Designing a minibinder against a Kerfeldbacteria four helix bundle protein

How does a binder cover a surface that is greasy in one place and charged in the next? This site, on a four helix bundle protein from Candidatus Kerfeldbacteria, sets aromatic and aliphatic side chains among asparagines, lysines and arginines. The 69-residue binder meets it with two helices and their connecting loop. All structures and binding outcomes here come from computed models of the complex, not from measurements.

Target sequence: MKEFKNYKDLDIWKKSFAFGLMIFDLCKKIPDNSVNRVLINQIIRSVTSIAGNIAEGSGASTKKDFINYLNNARKSAIETDNWRVFIFKTNQIASSSKEMLKAKSEEIIRILTTIIKNSKK

Starting binder: SLEEDKAELADLEAQFGRIVQEYNRLMDELSDDADDIDEDEKAKIQAVLDKGIDLYDQIAAVMARIAAQ

The predicted pose of the binder on its target:
């Protein structure tokens, strides 16, 4: 398969979208205060940008544009991981949720890194 | 006093906003390369995170004082 025409069939898009839903659920569980609203706004924007950039990349007409979109997705995934750590250090989160979200976040970053490196070959 | 605590809270919230802006600036400066974030970039990001957590804790303490009044 030379090209992904329907980004919803891409495994990395599906994983990123599902991760976004998990982050949305996390945000529902933390207290509503001024600093948490800032953290929520930041992490929701960054996590939705992961799937958004993957979708844009799937429609790219050049390899250079594809790599650029996936780099943006990777940057958004790194940003999301940093906000996740921030939330975990400042709010009470169940240990099982912490482990699952951490593992999913790291998996997405690894997959994006691998796709980008393989696309440059 | 309540007035003093509210003023402190507003100041700390402003500082927290600036930390978020600094973090966003560091993310914009990240390399476009798929390689790992370099050690200098990692150190800058960690420093901003640490400062943000400290500000969060200070804000939480002030909010608790306000709630107790």
């Amino acid at each position: 398969m030379k090209e992904f025409k329907n980004y919803k069939d891409l495994d990395i898009w599906k994983k990123s979208f599902a991760f976004g839903l998990m982050i949305f659920d996390l945000c529902k569980k933390i207290p509503d205060n001024s600093v948490n609203r800032v953290l929520i706004n930041q992490i929701i924007r960054s996590v939705t940008s992961i799937a958004g950039n993957i979708a844009e990349g799937s429609g790219a007409s050049t390899k250079k544009d594809f790599i650029n979109y996936l780099n943006n997705a990777r940057k958004s995934a790194i940003e999301t991981d940093n906000w996740r750590v921030f939330i975990f250090k400042t709010n009470q989160i169940a240990s099982s949720s912490k482990e699952m979200l951490k593992a999913k976040s790291e998996e997405i970053i690894r997959i994006l890194t691998t796709i980008i490196k393989n696309s440059k070959k | 006093s309540l007035e003093e605590d509210k003023a402190e809270l507003a100041d700390l919230e402003a500082q927290f906003g600036r930390i978020v802006q600094e973090y966003n600036r560091l993310m914009d400066e990240l390399s476009d390369d798929a390689d790992d974030i370099d050690e200098d970039e990692k150190a800058k990001i960690q420093a901003v995170l640490d400062k943000g957590i400290d500000l969060y804790d200070q804000i939480a303490a002030v909010m608790a004082r306000i709630a107790a009044q």

Each trial makes one or more swaps in the template, the best binder so far.

1. Suppose F16Y is introduced: what happens to binding? It likely weakens greatly. In the binder's first helix, Phe16 nestles against target Val35, Val38, Leu39 and Phe86, whereas the variant has no reliable docking position. The added hydroxyl may be costly to bury among these nonpolar groups.

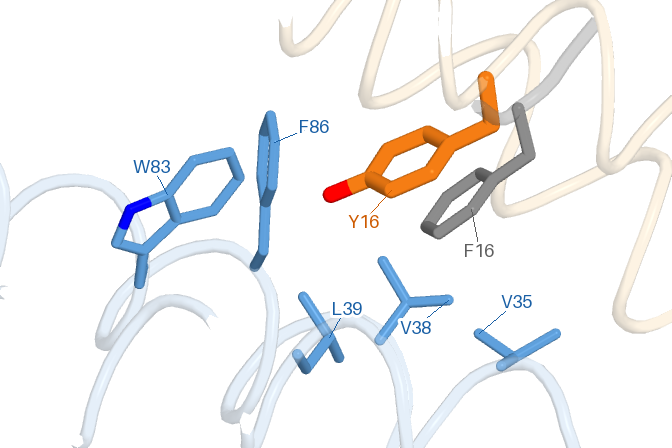
F16Y beside target Val35, Val38, Leu39, Trp83 and Phe86, with the old side chain gray, the new one orange and target residues blue. Each close-up shows one of several predicted models, with close polar atoms joined by dashes; the text counts only contacts that most of the models share.

2. Is binding stronger or weaker with F16Y/D33Q? Much weaker, by prediction. Glutamine removes the charge that binder loop residue Asp33 pairs with target Lys120, and no convincing complex emerges. F16Y is damaging alone, so the loop swap's share is unknown.

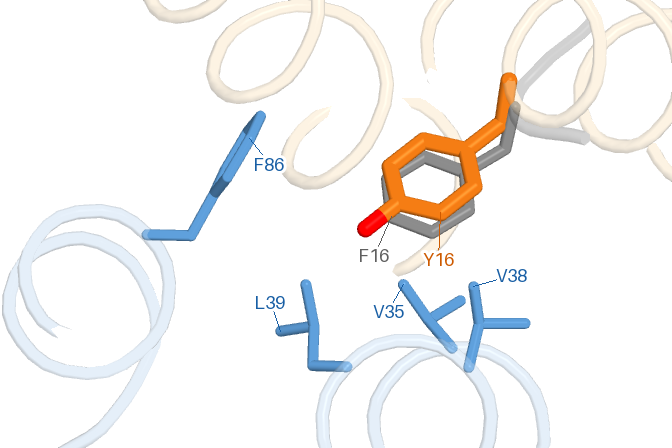
F16Y with target Val35, Val38, Leu39 and Phe86.

3. Does F16Y/D33A help or harm binding? It harms predicted binding severely. Alanine also cannot form the salt bridge to target Lys120, and the binder's placement is again uncertain. Neither loop swap rescues the tyrosine.

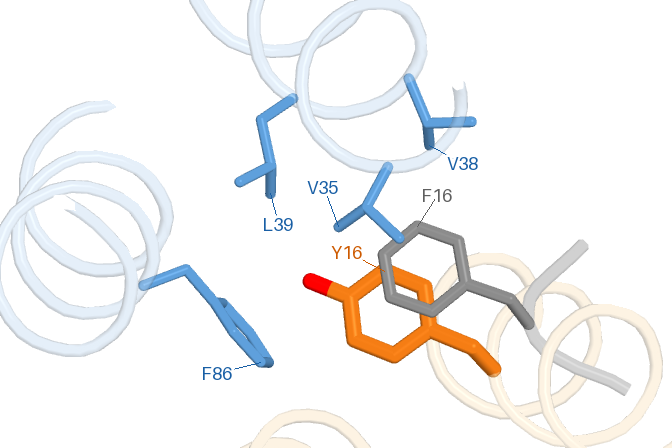
F16Y near target Val35, Val38, Leu39 and Phe86.

4. What would I53Q do to binding? Probably weaken it sharply. Ile53, in the binder's second helix, lies against target Phe86, Lys89 and Thr90. The variant cannot be placed with confidence, perhaps because a polar amide poorly matches the ring and carbon-rich parts of those side chains.

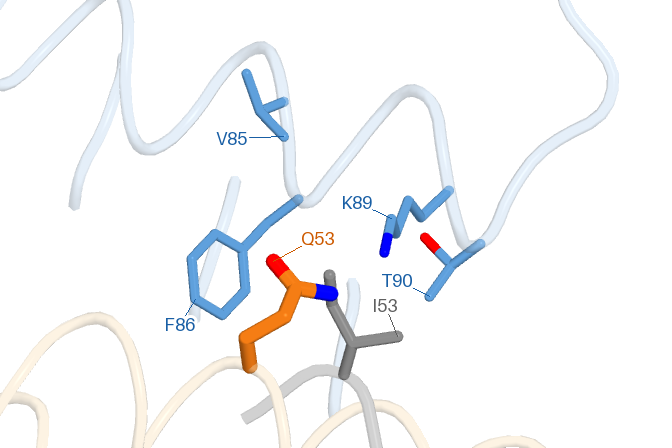
I53Q with target Val85, Phe86, Lys89 and Thr90.

5. Which word fits binding with E13S, stronger or weaker? Weaker in the model, by a wide margin. Glu13 in the binder's first helix hydrogen-bonds to target Ser34. Serine may be too short to reach, though there is no dependable structure to check.

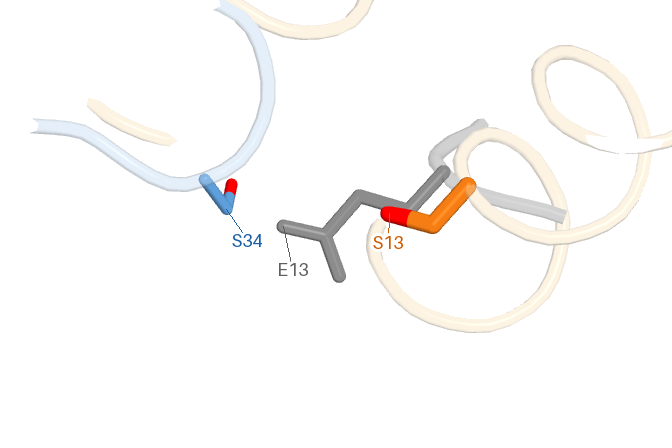
E13S with target Ser34.

6. Does V20E help or harm? It harms predicted binding. Val20 in the binder's first helix rests on target Gln42 and Trp83, and the variant's docking is unresolved. Glutamate would plausibly have to shed water here without a compensating charge partner.

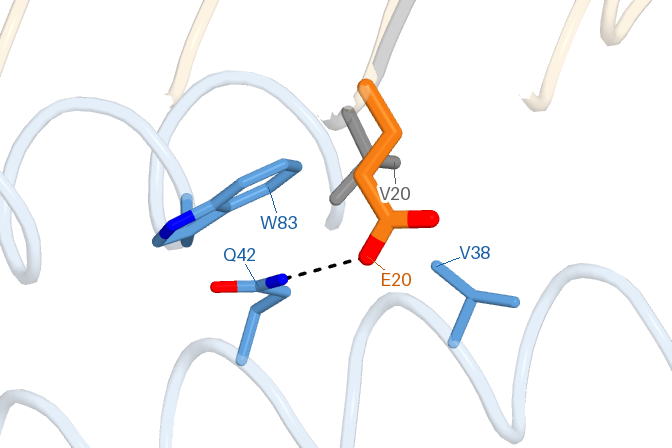
V20E with target Val38, Gln42 and Trp83.

7. Suppose the binder receives I19A: how does binding respond? It likely improves, and this variant becomes the template. Neither side chain at this first-helix position keeps a steady hold on the target. Binder Met27 gains a backbone hydrogen bond to target Lys75, so the benefit may come indirectly, through a small change in seating.

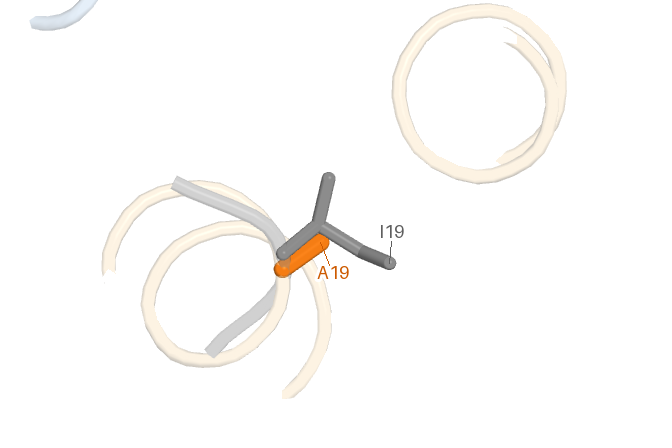
I19A, with no target residue near enough to be drawn.

8. Is binding stronger or weaker with A34R? Neither; it is predicted to be about equal, and the template stays. Binder loop residue Ala34 leans on target Arg74, which the like-charged arginine only grazes. Elsewhere, target Lys75 gains packing from binder Met27 and a salt bridge with binder Asp28, possibly offsetting the loss.

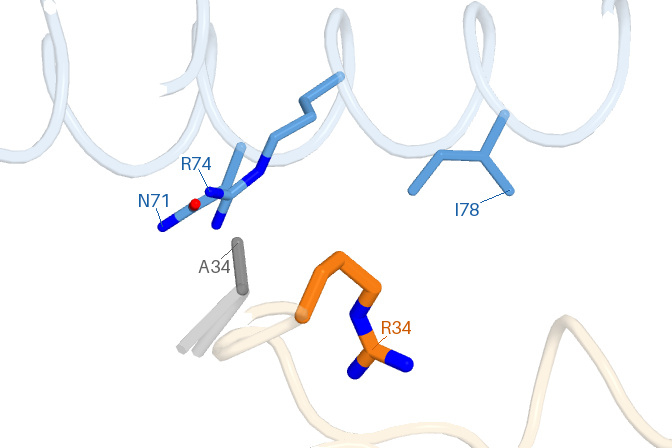
A34R with target Asn71, Arg74 and Ile78.

9. Is M63F a help or a harm? A large harm to modelled binding. Met63 in the binder's second helix touches target Asn33. A rigid ring may not fit where flexible methionine does, but the variant gives no trustworthy arrangement to confirm this.

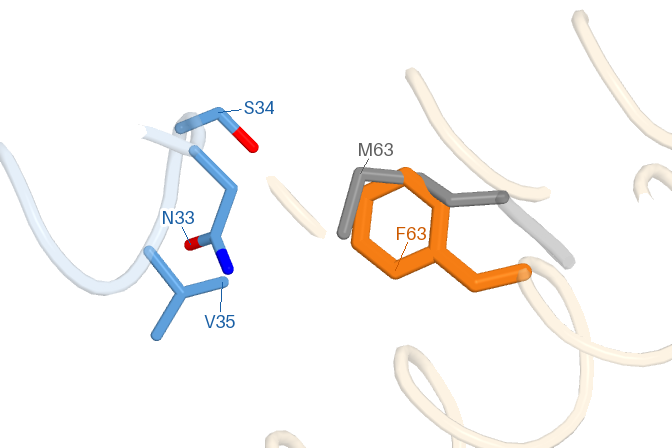
M63F with target Asn33, Ser34 and Val35.

10. What happens to binding after L49V? It probably falls steeply. In the current template, second-helix Leu49 sits against target Asn82 and Trp83; with valine, the complex is poorly defined. Valine's shorter reach and lower preference for helices could both contribute.

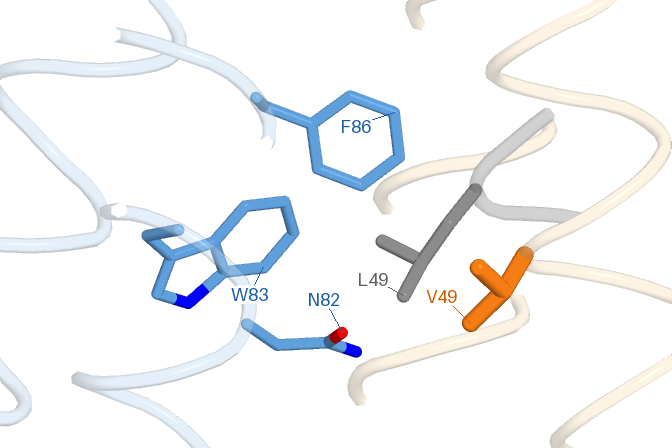
L49V with target Asn82, Trp83 and Phe86.

11. Does Y56Q make binding stronger or weaker? Far weaker, as computed. From the binder's second helix, Tyr56 contacts target Val35, Asn36, Leu39, Phe86 and Thr90 and hydrogen-bonds to Asn36 and Asn91. The variant finds no clear seat, suggesting that glutamine's hydrogen-bonding ability cannot replace a broad ring.

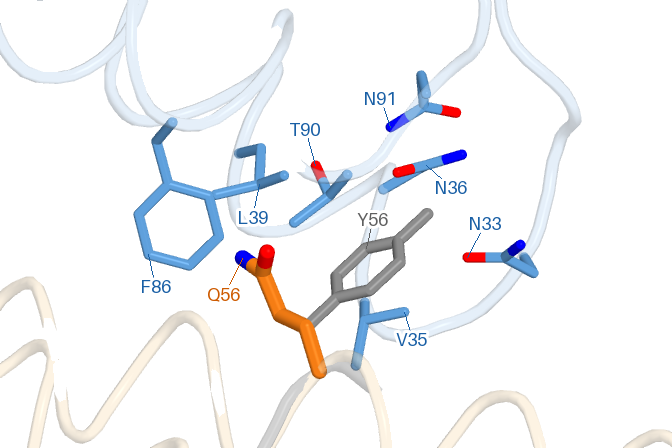
Y56Q, laid onto the earlier design's pose, with target Asn33, Val35, Asn36, Leu39, Phe86, Thr90 and Asn91.

12. Does G52A/Y56F help or harm? It greatly harms expected binding. In the binder's second helix, Gly52 only brushes target Phe86, and alanine adds bulk there, while phenylalanine lacks the hydroxyl Tyr56 can offer target Asn36 and Asn91. Docking becomes uncertain, and crowding, lost hydrogen bonds or both could be responsible.

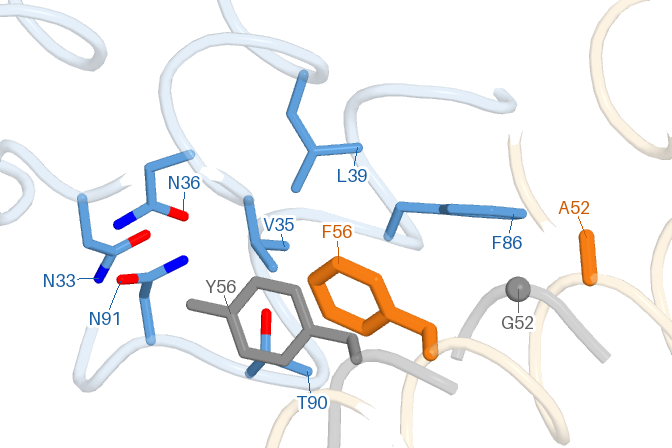
G52A/Y56F with target Asn33, Val35, Asn36, Leu39, Phe86, Thr90 and Asn91.

13. Suppose F16G is made: what becomes of binding? It probably weakens drastically. The ring that meets target Val35, Val38, Leu39 and Phe86 is gone, and the binder sits differently, with its Gly16 just skimming target Phe17. This suggests that the ring helps anchor the binder's orientation.

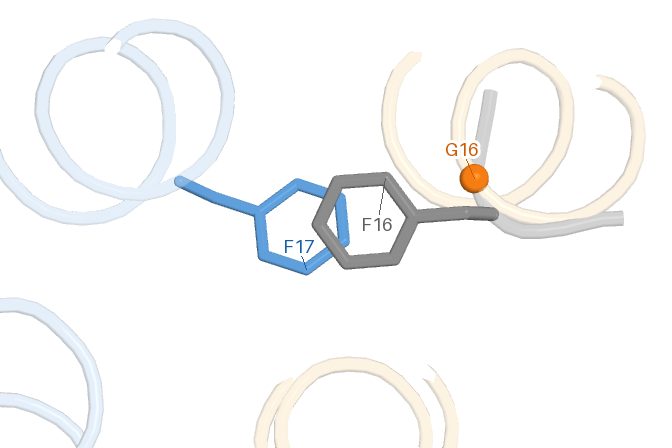
F16G, with the old binder laid onto the new pose, beside target Phe17.

14. Stronger or weaker with A34Q? Stronger, by prediction, so the swap joins I19A in the template. Binder Gln34 keeps alanine's contact with target Arg74 and also reaches Ile78. Comparison with A34R suggests that extra length suits this loop position when it brings no positive charge.

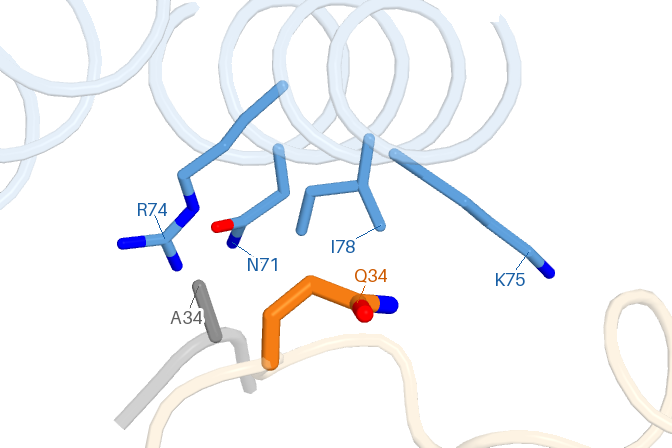
A34Q with target Asn71, Arg74, Lys75 and Ile78.

15. Does D35V/D57F help or harm? It helps predicted binding, and both swaps enter the template. In the binder's loop, Asp35 forms a salt bridge with target Arg74; valine instead makes a backbone hydrogen bond to it and nestles against target Ile116 and Lys117. In the second helix, Asp57 scarcely reaches target Thr90, whereas phenylalanine rests on it. Added nonpolar contact may explain the gain, but neither swap is tested alone.

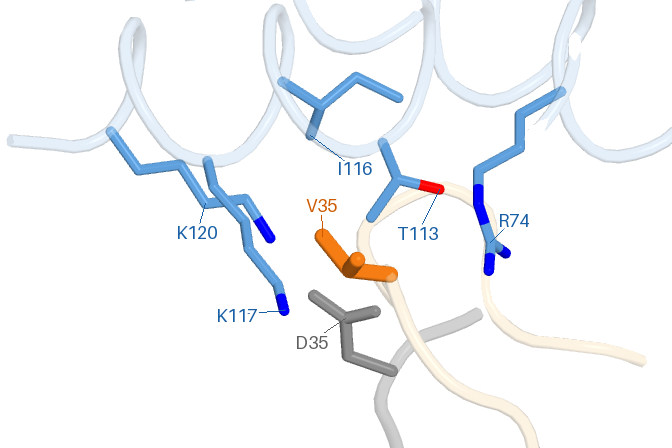
D35V with target Arg74, Thr113, Ile116, Lys117 and Lys120.

16. What would I37D/I53F do to binding? Probably weaken it greatly. Binder loop residue Ile37 meets target Ile78, and binder Ile53 meets target Phe86, Lys89 and Thr90. No reliable complex emerges, perhaps because of a charge at the first contact, excess bulk at the second, or both.

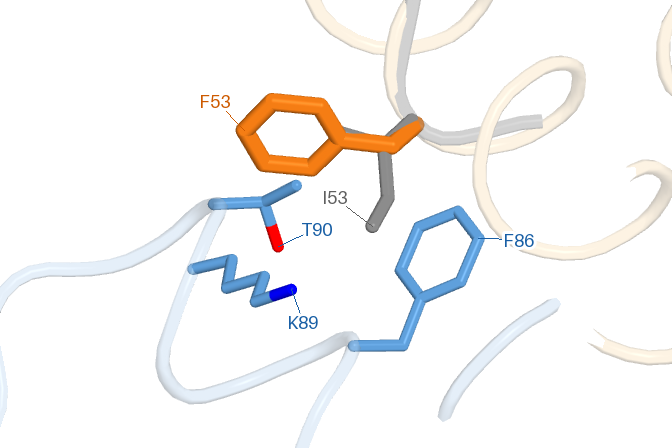
I53F, laid onto the earlier design's pose, with target Phe86, Lys89 and Thr90.

17. Is binding stronger or weaker with Y23F/Y56L? Much weaker in the model. Tyr23 in the binder's first helix lies along target Glu79, Asn82 and Trp83 and hydrogen-bonds to Asn82, while binder Tyr56 bonds to target Asn36 and Asn91. The swaps remove both hydroxyls and one ring, leaving the placement doubtful; their separate costs are unknown.

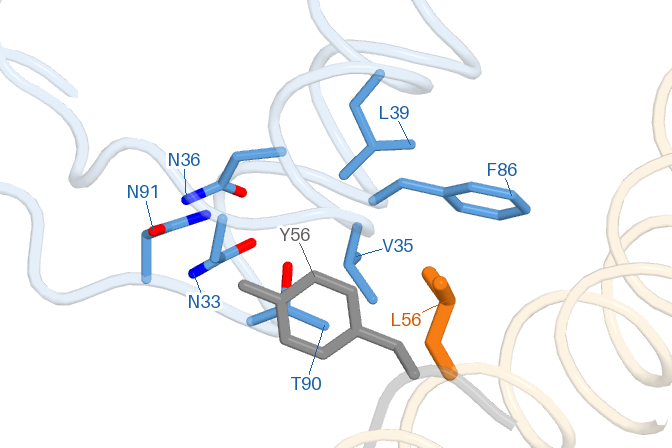
Y56L with target Asn33, Val35, Asn36, Leu39, Phe86, Thr90 and Asn91.

18. Does F16E/D33K help or harm? It badly harms predicted binding. Glutamate puts a charge where binder Phe16 meets target Val35, Val38 and Phe86. Binder Asp33 now makes a backbone hydrogen bond to target Lys120, which a lysine might repel. Either change could explain why the variant has no settled position.

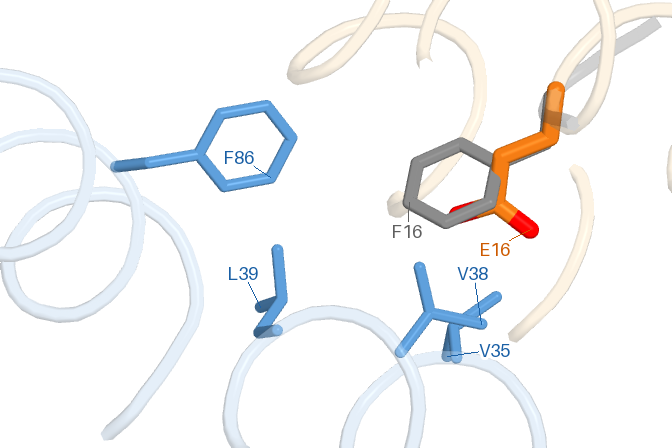
F16E, laid onto the earlier design's pose, with target Val35, Val38, Leu39 and Phe86.

19. Suppose M27K/L30Y is introduced: what happens to binding? It likely drops sharply. Met27 in the binder's first helix touches target Glu79 and makes a backbone hydrogen bond to Lys75, which binder loop residue Leu30 hardly reaches. Repulsion from target Lys75 or crowding by tyrosine is possible, but without a credible complex the cause stays open.

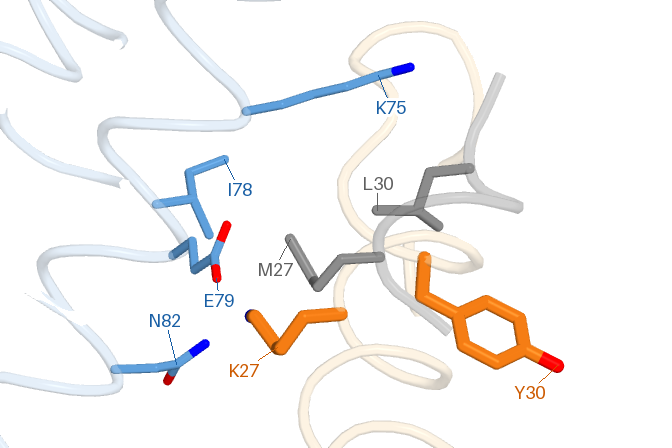
M27K/L30Y with target Lys75, Ile78, Glu79 and Asn82.

The best design overall is the template from trial 15, carrying I19A/A34Q/D35V/D57F. Its predicted binding is far better than that of the starting binder, and its interface is modelled with confidence.

Final binder: SLEEDKAELADLEAQFGRAVQEYNRLMDELSDDQVDIDEDEKAKIQAVLDKGIDLYFQIAAVMARIAAQ

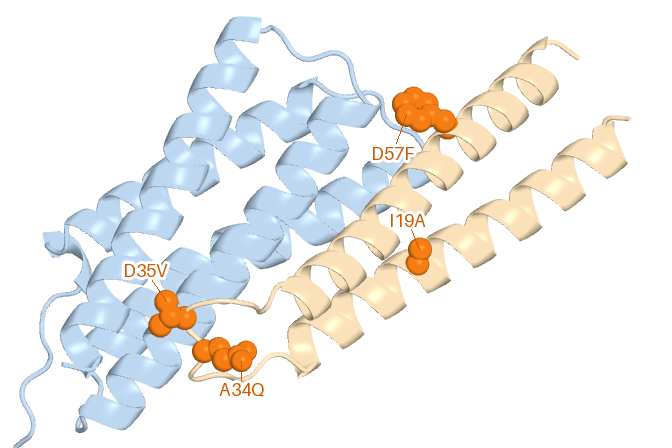
The whole final complex, with the target pale blue, the binder pale orange and side chains that differ from the start as orange spheres.

What does this target want? The predictions favor a closely fitted nonpolar core: binder Phe16 against target Val35, Val38 and Phe86, binder Val20 and Leu49 against target Trp83, and binder Ile53 and Tyr56 around target Phe86. They also favor keeping side chains that can reach polar partners, with binder Glu13, Tyr23 and Tyr56 hydrogen-bonding to target Ser34, Asn82 and the Asn36 and Asn91 pair, respectively, although neither tyrosine hydroxyl is tested alone.

Around that core, the predictions favor a small residue at binder position 19, neutral glutamine at 34 and, taken together, valine at 35 and phenylalanine at 57, which extend packing to target Ile116, Lys117 and Thr90. They argue against a hydroxyl or a missing ring at binder position 16, a negative charge at 20, shorter side chains at 13 or 49, an amide at 53 or 56, and a rigid ring at 63.